Client: The target is a BTB domain-containing protein from Didymosphaeriaceae, possibly just one domain of it.

Target sequence: MTFTASLDNNPLRQLTKNGRRALRLGPTFDVVIDKRMIAKEIPKRAAMAISKVFNEMLTKHQRYTTFMLNDYEVSKDWVFIIIDFIIGNVKVNNTFALRNKEKTFPQEVALYRHAVHQFGMEHHAGAMRATLLGCLNKDIHMPTNASLDELVTLPDTDPLYNFYLAMKDWKKEREARKANQREVQRQADFERNFPTLK

Starting minibinder: MSDLADKMVELIEEIKLQIKNIDNDPDYSKEEKKEYKKTFKNFLKMIKYIIKDYNEDGVKLNDEAFQRLKAAYEELKELYDSSTFS

Predicted structure:
């Protein structure tokens, strides 16, 4: 998947503020993780408009009032944030981009993974992805172990992970080029100072 | 090398869309717009550094991938410079 494929029209941007608020109305559903109720009375229309995963499941299973998630695929802390975003998105003041910039870089990657890869919320993750790319560029020379541990949890097809791999390869290639240039210079300096040893 | 340049061109198109989405959107606060503006500037600096690194090392930038990257960088810089984030 390319970055540009994830930038299709965001359906929420086509609604007025009152239209977005209206997504609170109508049927609701609950979310369960590992047999524990995590959230109740989530507006079905809001969740389907924001999350492709909720859209597909609730369209396919129109009678479902409970959405069950596996605890090995998701963490409840990030699911809470995502559900709060869904509910809050129908409040005018927090509508288009998932925001959680007070988290550390590894925590932000985990939230990004949940939003994009577990809930299909790519239309709401673009600004977060841009932020993570900026942070990743800053950390490319000395990434922490915690940052590396979270990055490797991303699917092989994820654009953020593929960017990290490309930058890592470029850094390795650059170091090799610089090392070769130093050796060429060292040899040239030696030959200039000791020309009979060429 | 062409792989990095191609990936950077793709990333530039994403950032261009994010600039357009955020620049004049009243749902983003002034503080949020200021932070995103800084993020986009740092991304521009990264691309400029990659291009400079290859120029300084004598790597030829005559291949199509680097020409596309340089053109995409200039497009992004023009969009960034024309955006007020107000």
């Amino acid at each position: 998947m390319t970055f540009t494929a994830s930038l299709d029209n965001n359906p929420l941007r086509q609604l007025t503020k009152n239209g977005r608020r209206a997504l609170r109305l109508g049927p609701t559903f609950d979310v369960v993780i590992d047999k524990r109720m995590i959230a109740k009375e989530i507006p079905k229309r809001a969740a389907m408009a924001i999350s492709k995963v909720f859209n597909e499941m609730l369209t396919k299973h129109q009678r479902y009032t409970t959405f069950m998630l596996n605890d090995y695929e998701v963490s409840k802390d990030w699911v809470f944030i995502i559900i709060d975003f869904i509910i809050g998105n129908v409040k005018v003041n927090n509508t288009f981009a998932l925001r959680n910039k007070e988290k550390t870089f590894p925590q932000e990657v985990a939230l990004y993974r949940h939003a994009v890869h577990q809930f299909g919320m790519e239309h709401h993750a673009g600004a977060m992805r841009a932020t993570l790319l900026g942070c990743l560029n800053k950390d490319i020379h000395m990434p922490t172990n915690a940052s590396l541990d979270e990055l490797v949890t991303l699917p092989d097809t994820d654009p953020l992970y593929n960017f990290y791999l490309a930058m890592k390869d470029w850094k390795k290639e650059r170091e090799a080029r610089k090392a070769n240039q130093r050796e060429v210079q060292r040899q040239a300096d030696f030959e200039r100072n000791f020309p009979t040893l060429k | 090398m062409s792989d990095l340049a191609d990936k950077m061109v793709e990333l530039i198109e994403e950032i261009k869309l994010q600039i357009k989405n955020i620049d004049n959107d009243p749902d983003y606060s002034k503080e949020e717009k200021k932070e995103y503006k800084k993020t986009f500037k740092n991304f521009l600096k990264m691309i400029k550094y990659i291009i400079k690194d290859y120029n300084e090392d004598g790597v030829k930038l005559n291949d199509e991938a680097f020409q596309r990257l340089k053109a995409a960088y200039e497009e992004l810089k023009e969009l960034y410079d024309s955006s007020t984030f107000s």

Consultant: Every structure and binding outcome here is a computed prediction, not a laboratory measurement.

Client: Would the binder bind better or worse after D25H?

Consultant: Worse, by prediction. D25, in the loop after the binder's first helix, forms a salt bridge with target R13. Histidine lacks the negative charge and finds no lasting partner. Binder E32 also loses its bridge to target R99.

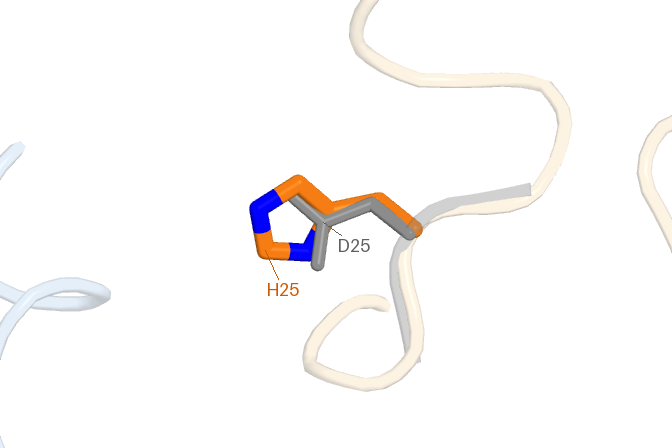
D25H, with the old binder overlaid on the new pose, the old side chain gray and the new orange; target residues, blue in close-ups, are too distant to appear. The close-ups each come from a single predicted structure, whose polar contacts are dashed; some don't hold up in repeat predictions, and the text doesn't count them.

Client: What would you expect M46A to do to binding strength?

Consultant: Probably weaken it. From the binder's second helix, M46 lies against target N137, F163 and M167. Alanine reaches only N137, which suggests that the greasy F163 and M167 need a longer side chain to cover them.

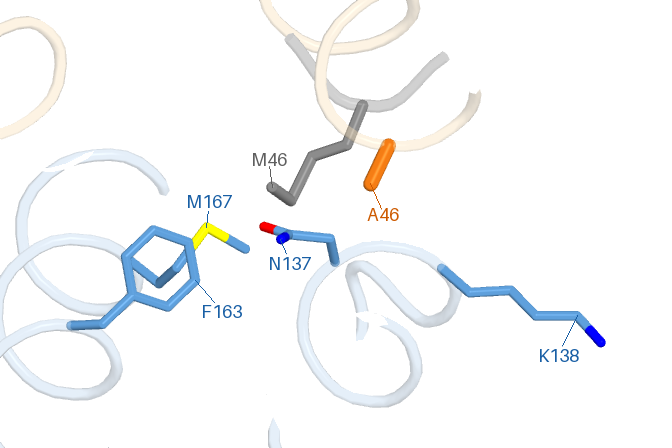
M46A with target N137, K138, F163 and M167.

Client: Does E10P reduce the binder's hold on the target?

Consultant: No, the predicted hold is about the same. E10, in the binder's first helix, only grazes target F3, while proline rests against it. Proline tends to strain helices, so the two effects may cancel.

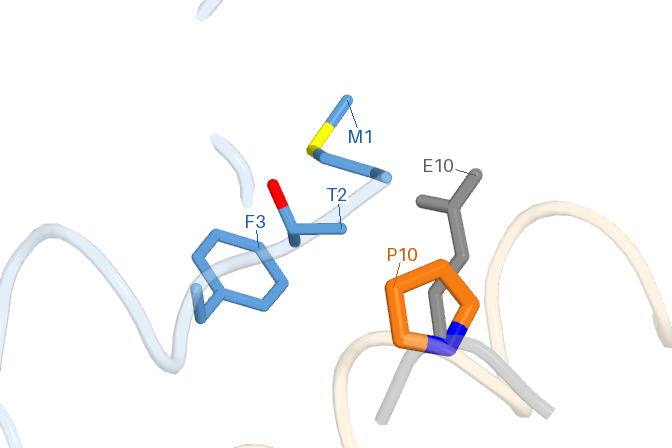
E10P with target M1, T2 and F3.

Client: Should I expect F40D to boost binding?

Consultant: No, expect a decline. F40, in the binder's second helix, just brushes target A130, and aspartate loses even that. The binder settles differently, giving up contacts with target L133, G126 and R13 while gaining others. The ring may support the binder's own hydrophobic core, where a charge would fit poorly.

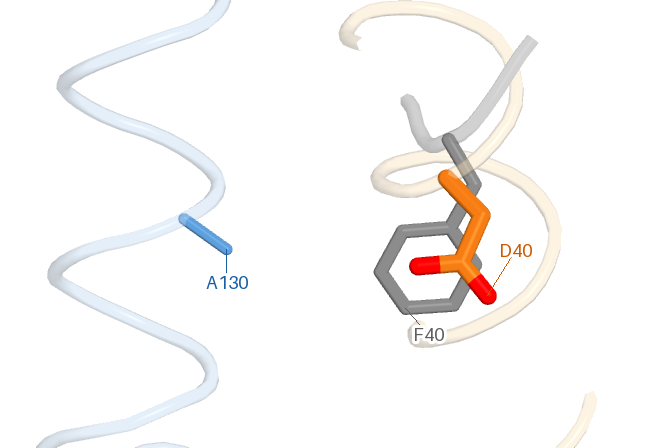
F40D with target A130.

Client: Is T39H beneficial, detrimental or neutral?

Consultant: Beneficial, as modelled. T39, in the binder's second helix, hardly reaches target A130, whereas the larger histidine sits against target T131. Nearby, binder N42 gains contact with target G134. The ring plausibly fills a gap, although some contacts elsewhere lapse. This candidate becomes the parent.

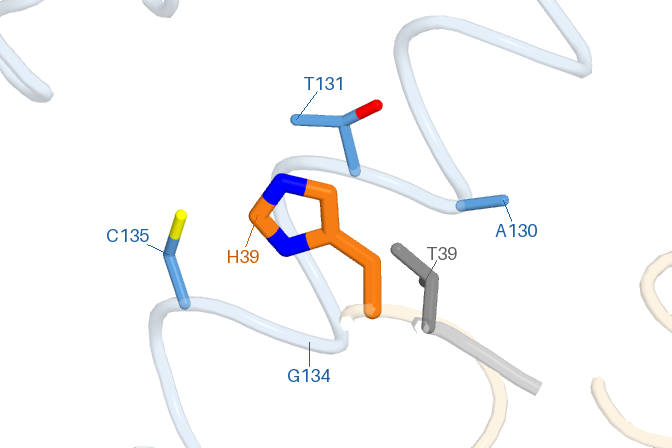
T39H with target A130, T131, G134 and C135.

Client: Is binding better or worse after K38W?

Consultant: Neither, it should be similar. K38, in the binder's second helix, has no regular partner, and tryptophan leans on target K138. Covering a flexible lysine may be worth little, and other contacts both come and go. The mutation is not kept.

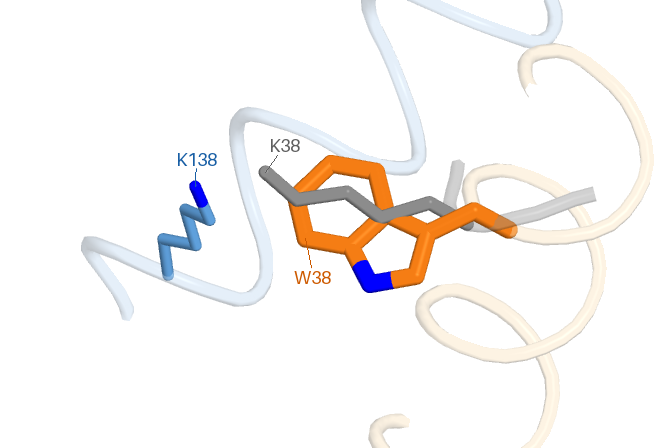
K38W with target K138.

Client: What, if anything, would N21S do to binding?

Consultant: Probably weaken it. N21, late in the binder's first helix, lies against target R13. The smaller serine trades that contact for a hydrogen bond to the same arginine. Asparagine's broader surface may matter more, but with other contacts gained too, the decline is not clearly explained.

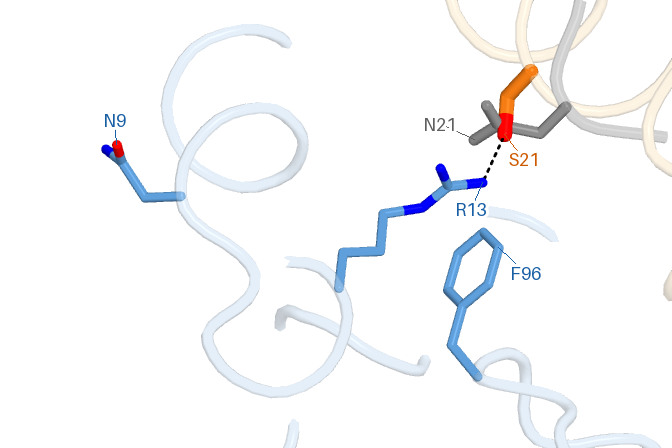
N21S with target N9, R13 and F96.

Client: Does E13W loosen the hold?

Consultant: No, the computed hold is essentially unaffected. At this position in the binder's first helix, neither glutamate nor tryptophan consistently engages the target, so the added bulk seems to have nothing to grip.

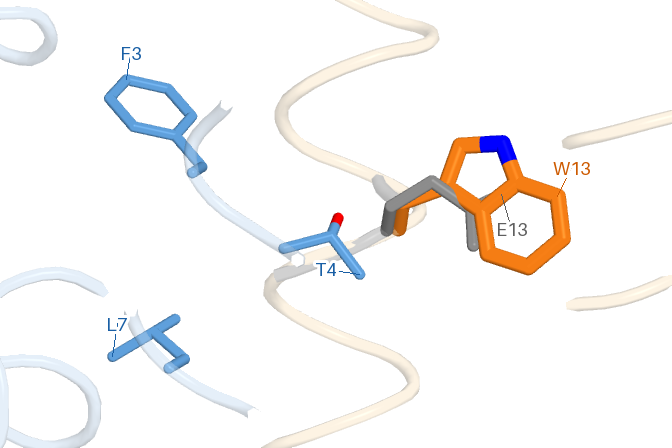
E13W with target F3, T4 and L7.

Client: Should I expect a boost from E10L?

Consultant: No, expect little change. Neither the parent's glutamate nor the leucine keeps in touch with the target. Together with the proline candidate, this suggests that binder position 10 is tolerant and peripheral.

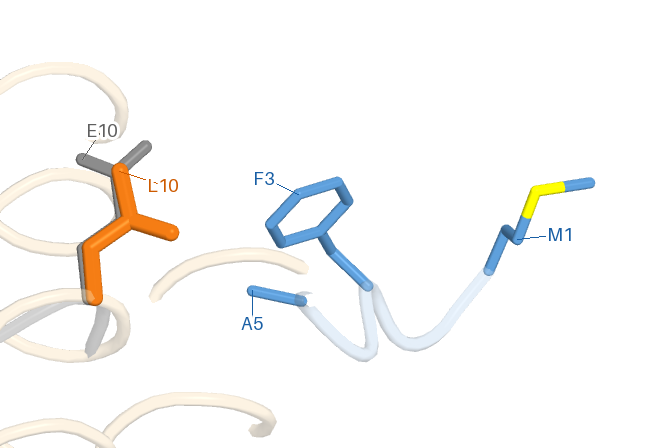
E10L with target M1, F3 and A5.

Client: Which label fits D53Y: beneficial, detrimental or neutral?

Consultant: Detrimental, in the prediction. D53, in the binder's second helix, forms salt bridges with target R174 and R177 and a hydrogen bond with target W170. Tyrosine still touches W170 and R174 but makes none of those bonds, and binder Y49 loses its hold on both residues. This basic patch appears to want an acid.

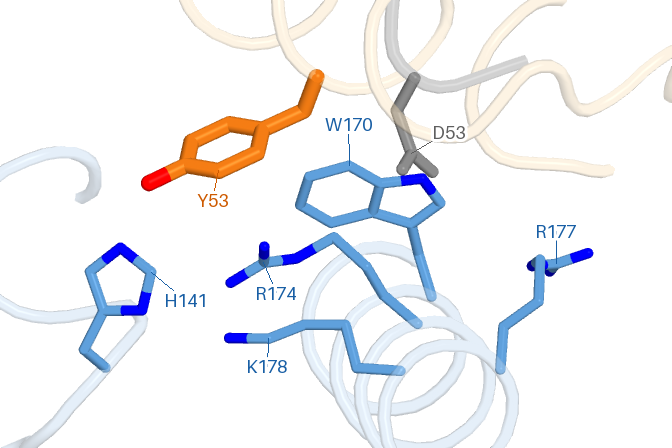
D53Y with target H141, W170, R174, R177 and K178.

Client: Would the binder do better or worse with Y28L?

Consultant: Better, by prediction. Y28, in the binder's connecting loop, skims target A97 and R99, and leucine just as lightly meets target T95, so local contacts do not explain the gain. Farther off, binder D53 adds a salt bridge to target K178, perhaps reflecting better overall seating. The parent now carries T39H+Y28L.

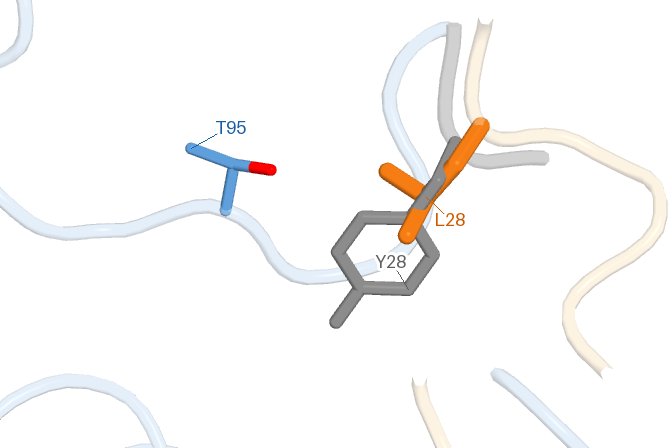
Y28L, with the old binder overlaid on the new pose, beside target T95.

Client: What would you expect from M1K?

Consultant: Probably much weaker binding. M1, at the binder's tip, only brushes target W170 and E173, yet with lysine no reliable bound arrangement emerges. Such slight contacts cannot account for so large an effect.

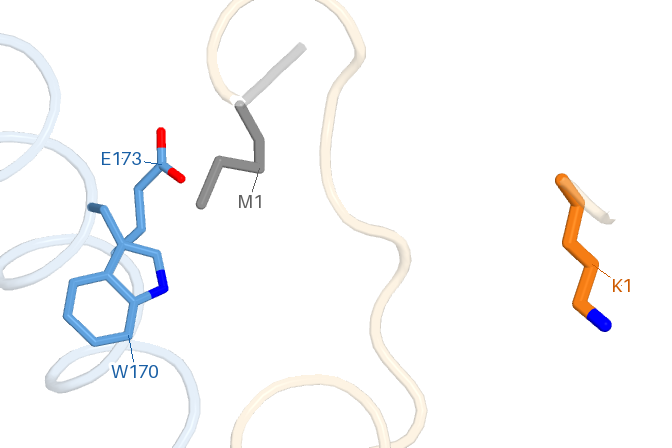
M1K, overlaid on the parent's pose, with target W170 and E173.

Client: Does H39N reduce the hold?

Consultant: Yes, the modelled hold is reduced. In the parent, binder H39 both rests on target T131 and hydrogen-bonds to its backbone. Asparagine keeps the touch but not the bond. Since threonine also does worse here, histidine's reach and shape seem to matter beyond polarity alone.

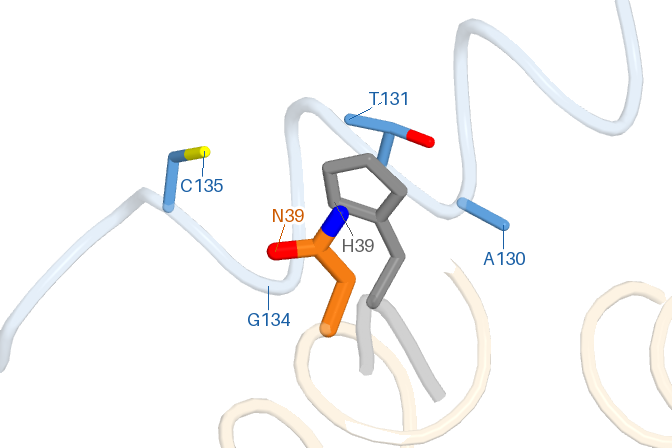
H39N with target A130, T131, G134 and C135.

Client: Should I expect Y49S to improve binding?

Consultant: No, a decline is likely. Y49, in the binder's second helix, sets its ring against target W170 and hydrogen-bonds to target R174. Serine also has a hydroxyl but appears too short for either job. Binder D57 loses its salt bridge to target K178 as well.

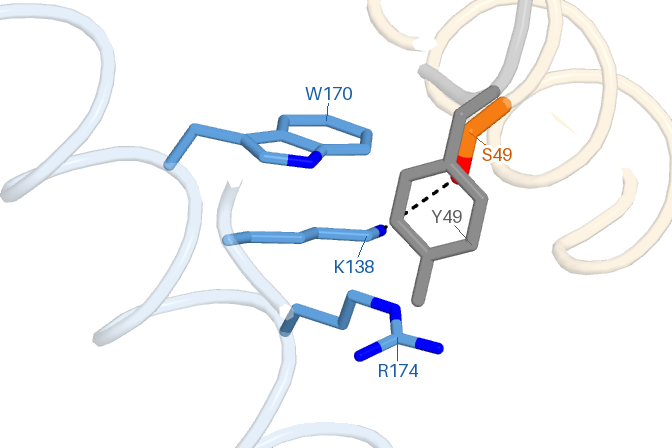
Y49S with target K138, W170 and R174.

Client: How would you label Q18V: beneficial, detrimental or neutral?

Consultant: Beneficial, as computed. In the binder's first helix, glutamine and valine both contact target G126 and A127. These tiny residues offer a flat, largely nonpolar surface that may suit compact valine better. The second helix adjusts too: binder N42 gains a backbone hydrogen bond with target N137, while binder M46 and Y49 trade target M167 and W170 for P143 and M142. Q18V joins the parent.

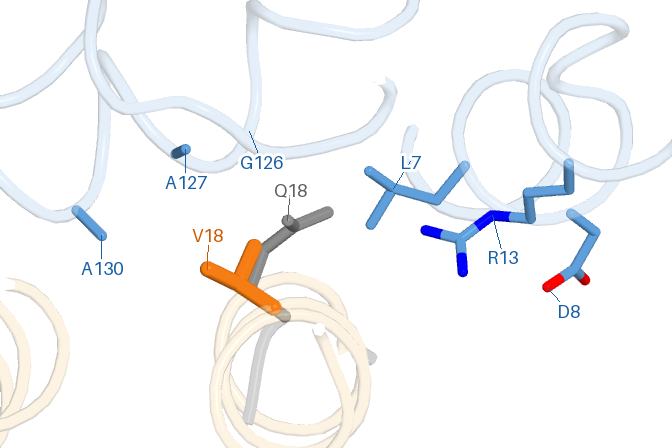
Q18V with target L7, D8, R13, G126, A127 and A130.

Client: Would binding be better or worse after Y36I?

Consultant: Far worse, by prediction. Y36, in the binder's second helix, nestles against target A97, L98 and A127 and hydrogen-bonds to the backbone of target N94. Isoleucine, shorter and without a hydroxyl, only grazes target A127, A130 and T131. Tyrosine appears to be an anchor that hydrophobicity alone cannot replace.

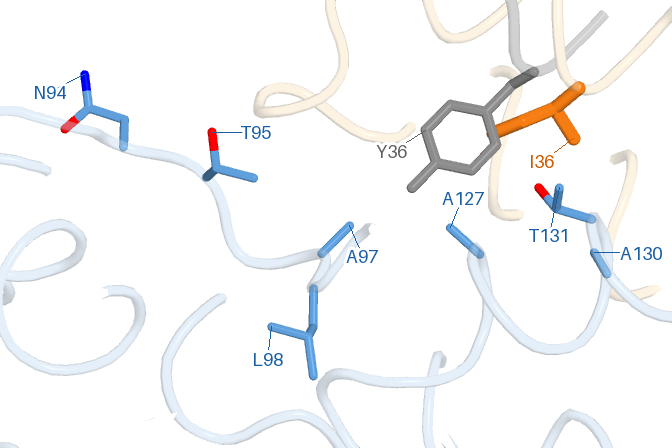
Y36I with target N94, T95, A97, L98, A127, A130 and T131.

Client: What would D27E do to binding strength?

Consultant: Probably nothing. D27, in the binder's connecting loop, forms a salt bridge with target R20, and the longer glutamate preserves it. Either acid seems to serve, and the parent keeps aspartate.

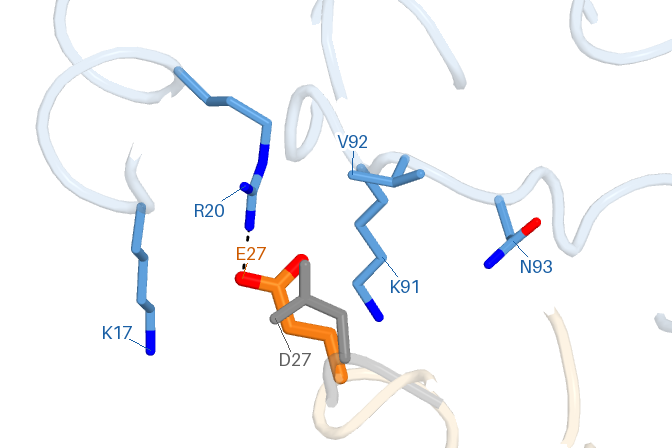
D27E with target K17, R20, K91, V92 and N93.

Client: Which design comes out best overall?

Consultant: The one carrying Q18V+Y28L+T39H. It is predicted to bind far better than the starting design, and its interface is modelled with confidence.

Final sequence: MSDLADKMVELIEEIKLVIKNIDNDPDLSKEEKKEYKKHFKNFLKMIKYIIKDYNEDGVKLNDEAFQRLKAAYEELKELYDSSTFS

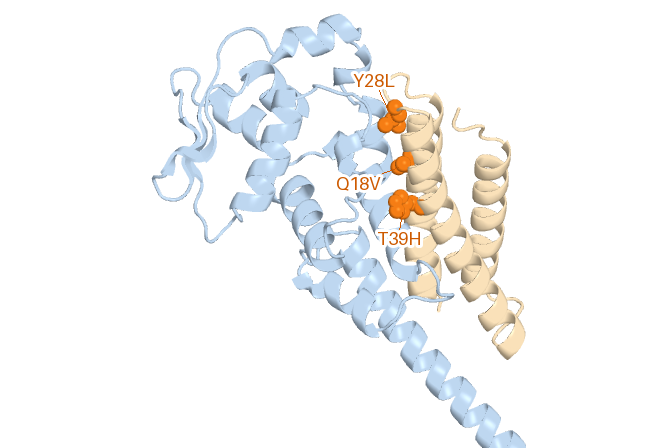
The final complex, with the target pale blue, the binder pale orange and the side chains changed from the start as orange spheres.

Client: What does this target want from a binder?

Consultant: The predictions favor tyrosine at binder position 36, reaching the target's N94 backbone, and histidine at 39 against target T131. They favor a long hydrophobic side chain at binder 46 near target F163, tyrosine at 49 bonding to target R174, and aspartate at 53 facing target R174, R177 and K178. Binder L4, M8 and L11 also cover target F163, and binder D57 adds salt bridges, though none of these is tested by mutation.

At binder position 18, compact valine is preferred against target G126 and A127, and leucine beats tyrosine at 28 for less clear reasons. Binder positions 10, 13 and 38 tolerate the changes tried without benefit, and 27 accepts either acid.

The predictions argue against shrinking binder N21, Y36, H39, M46 or Y49, removing the negative charge at D25 or D53, or putting a charged residue in place of F40 or M1, however little those two seem to touch the target.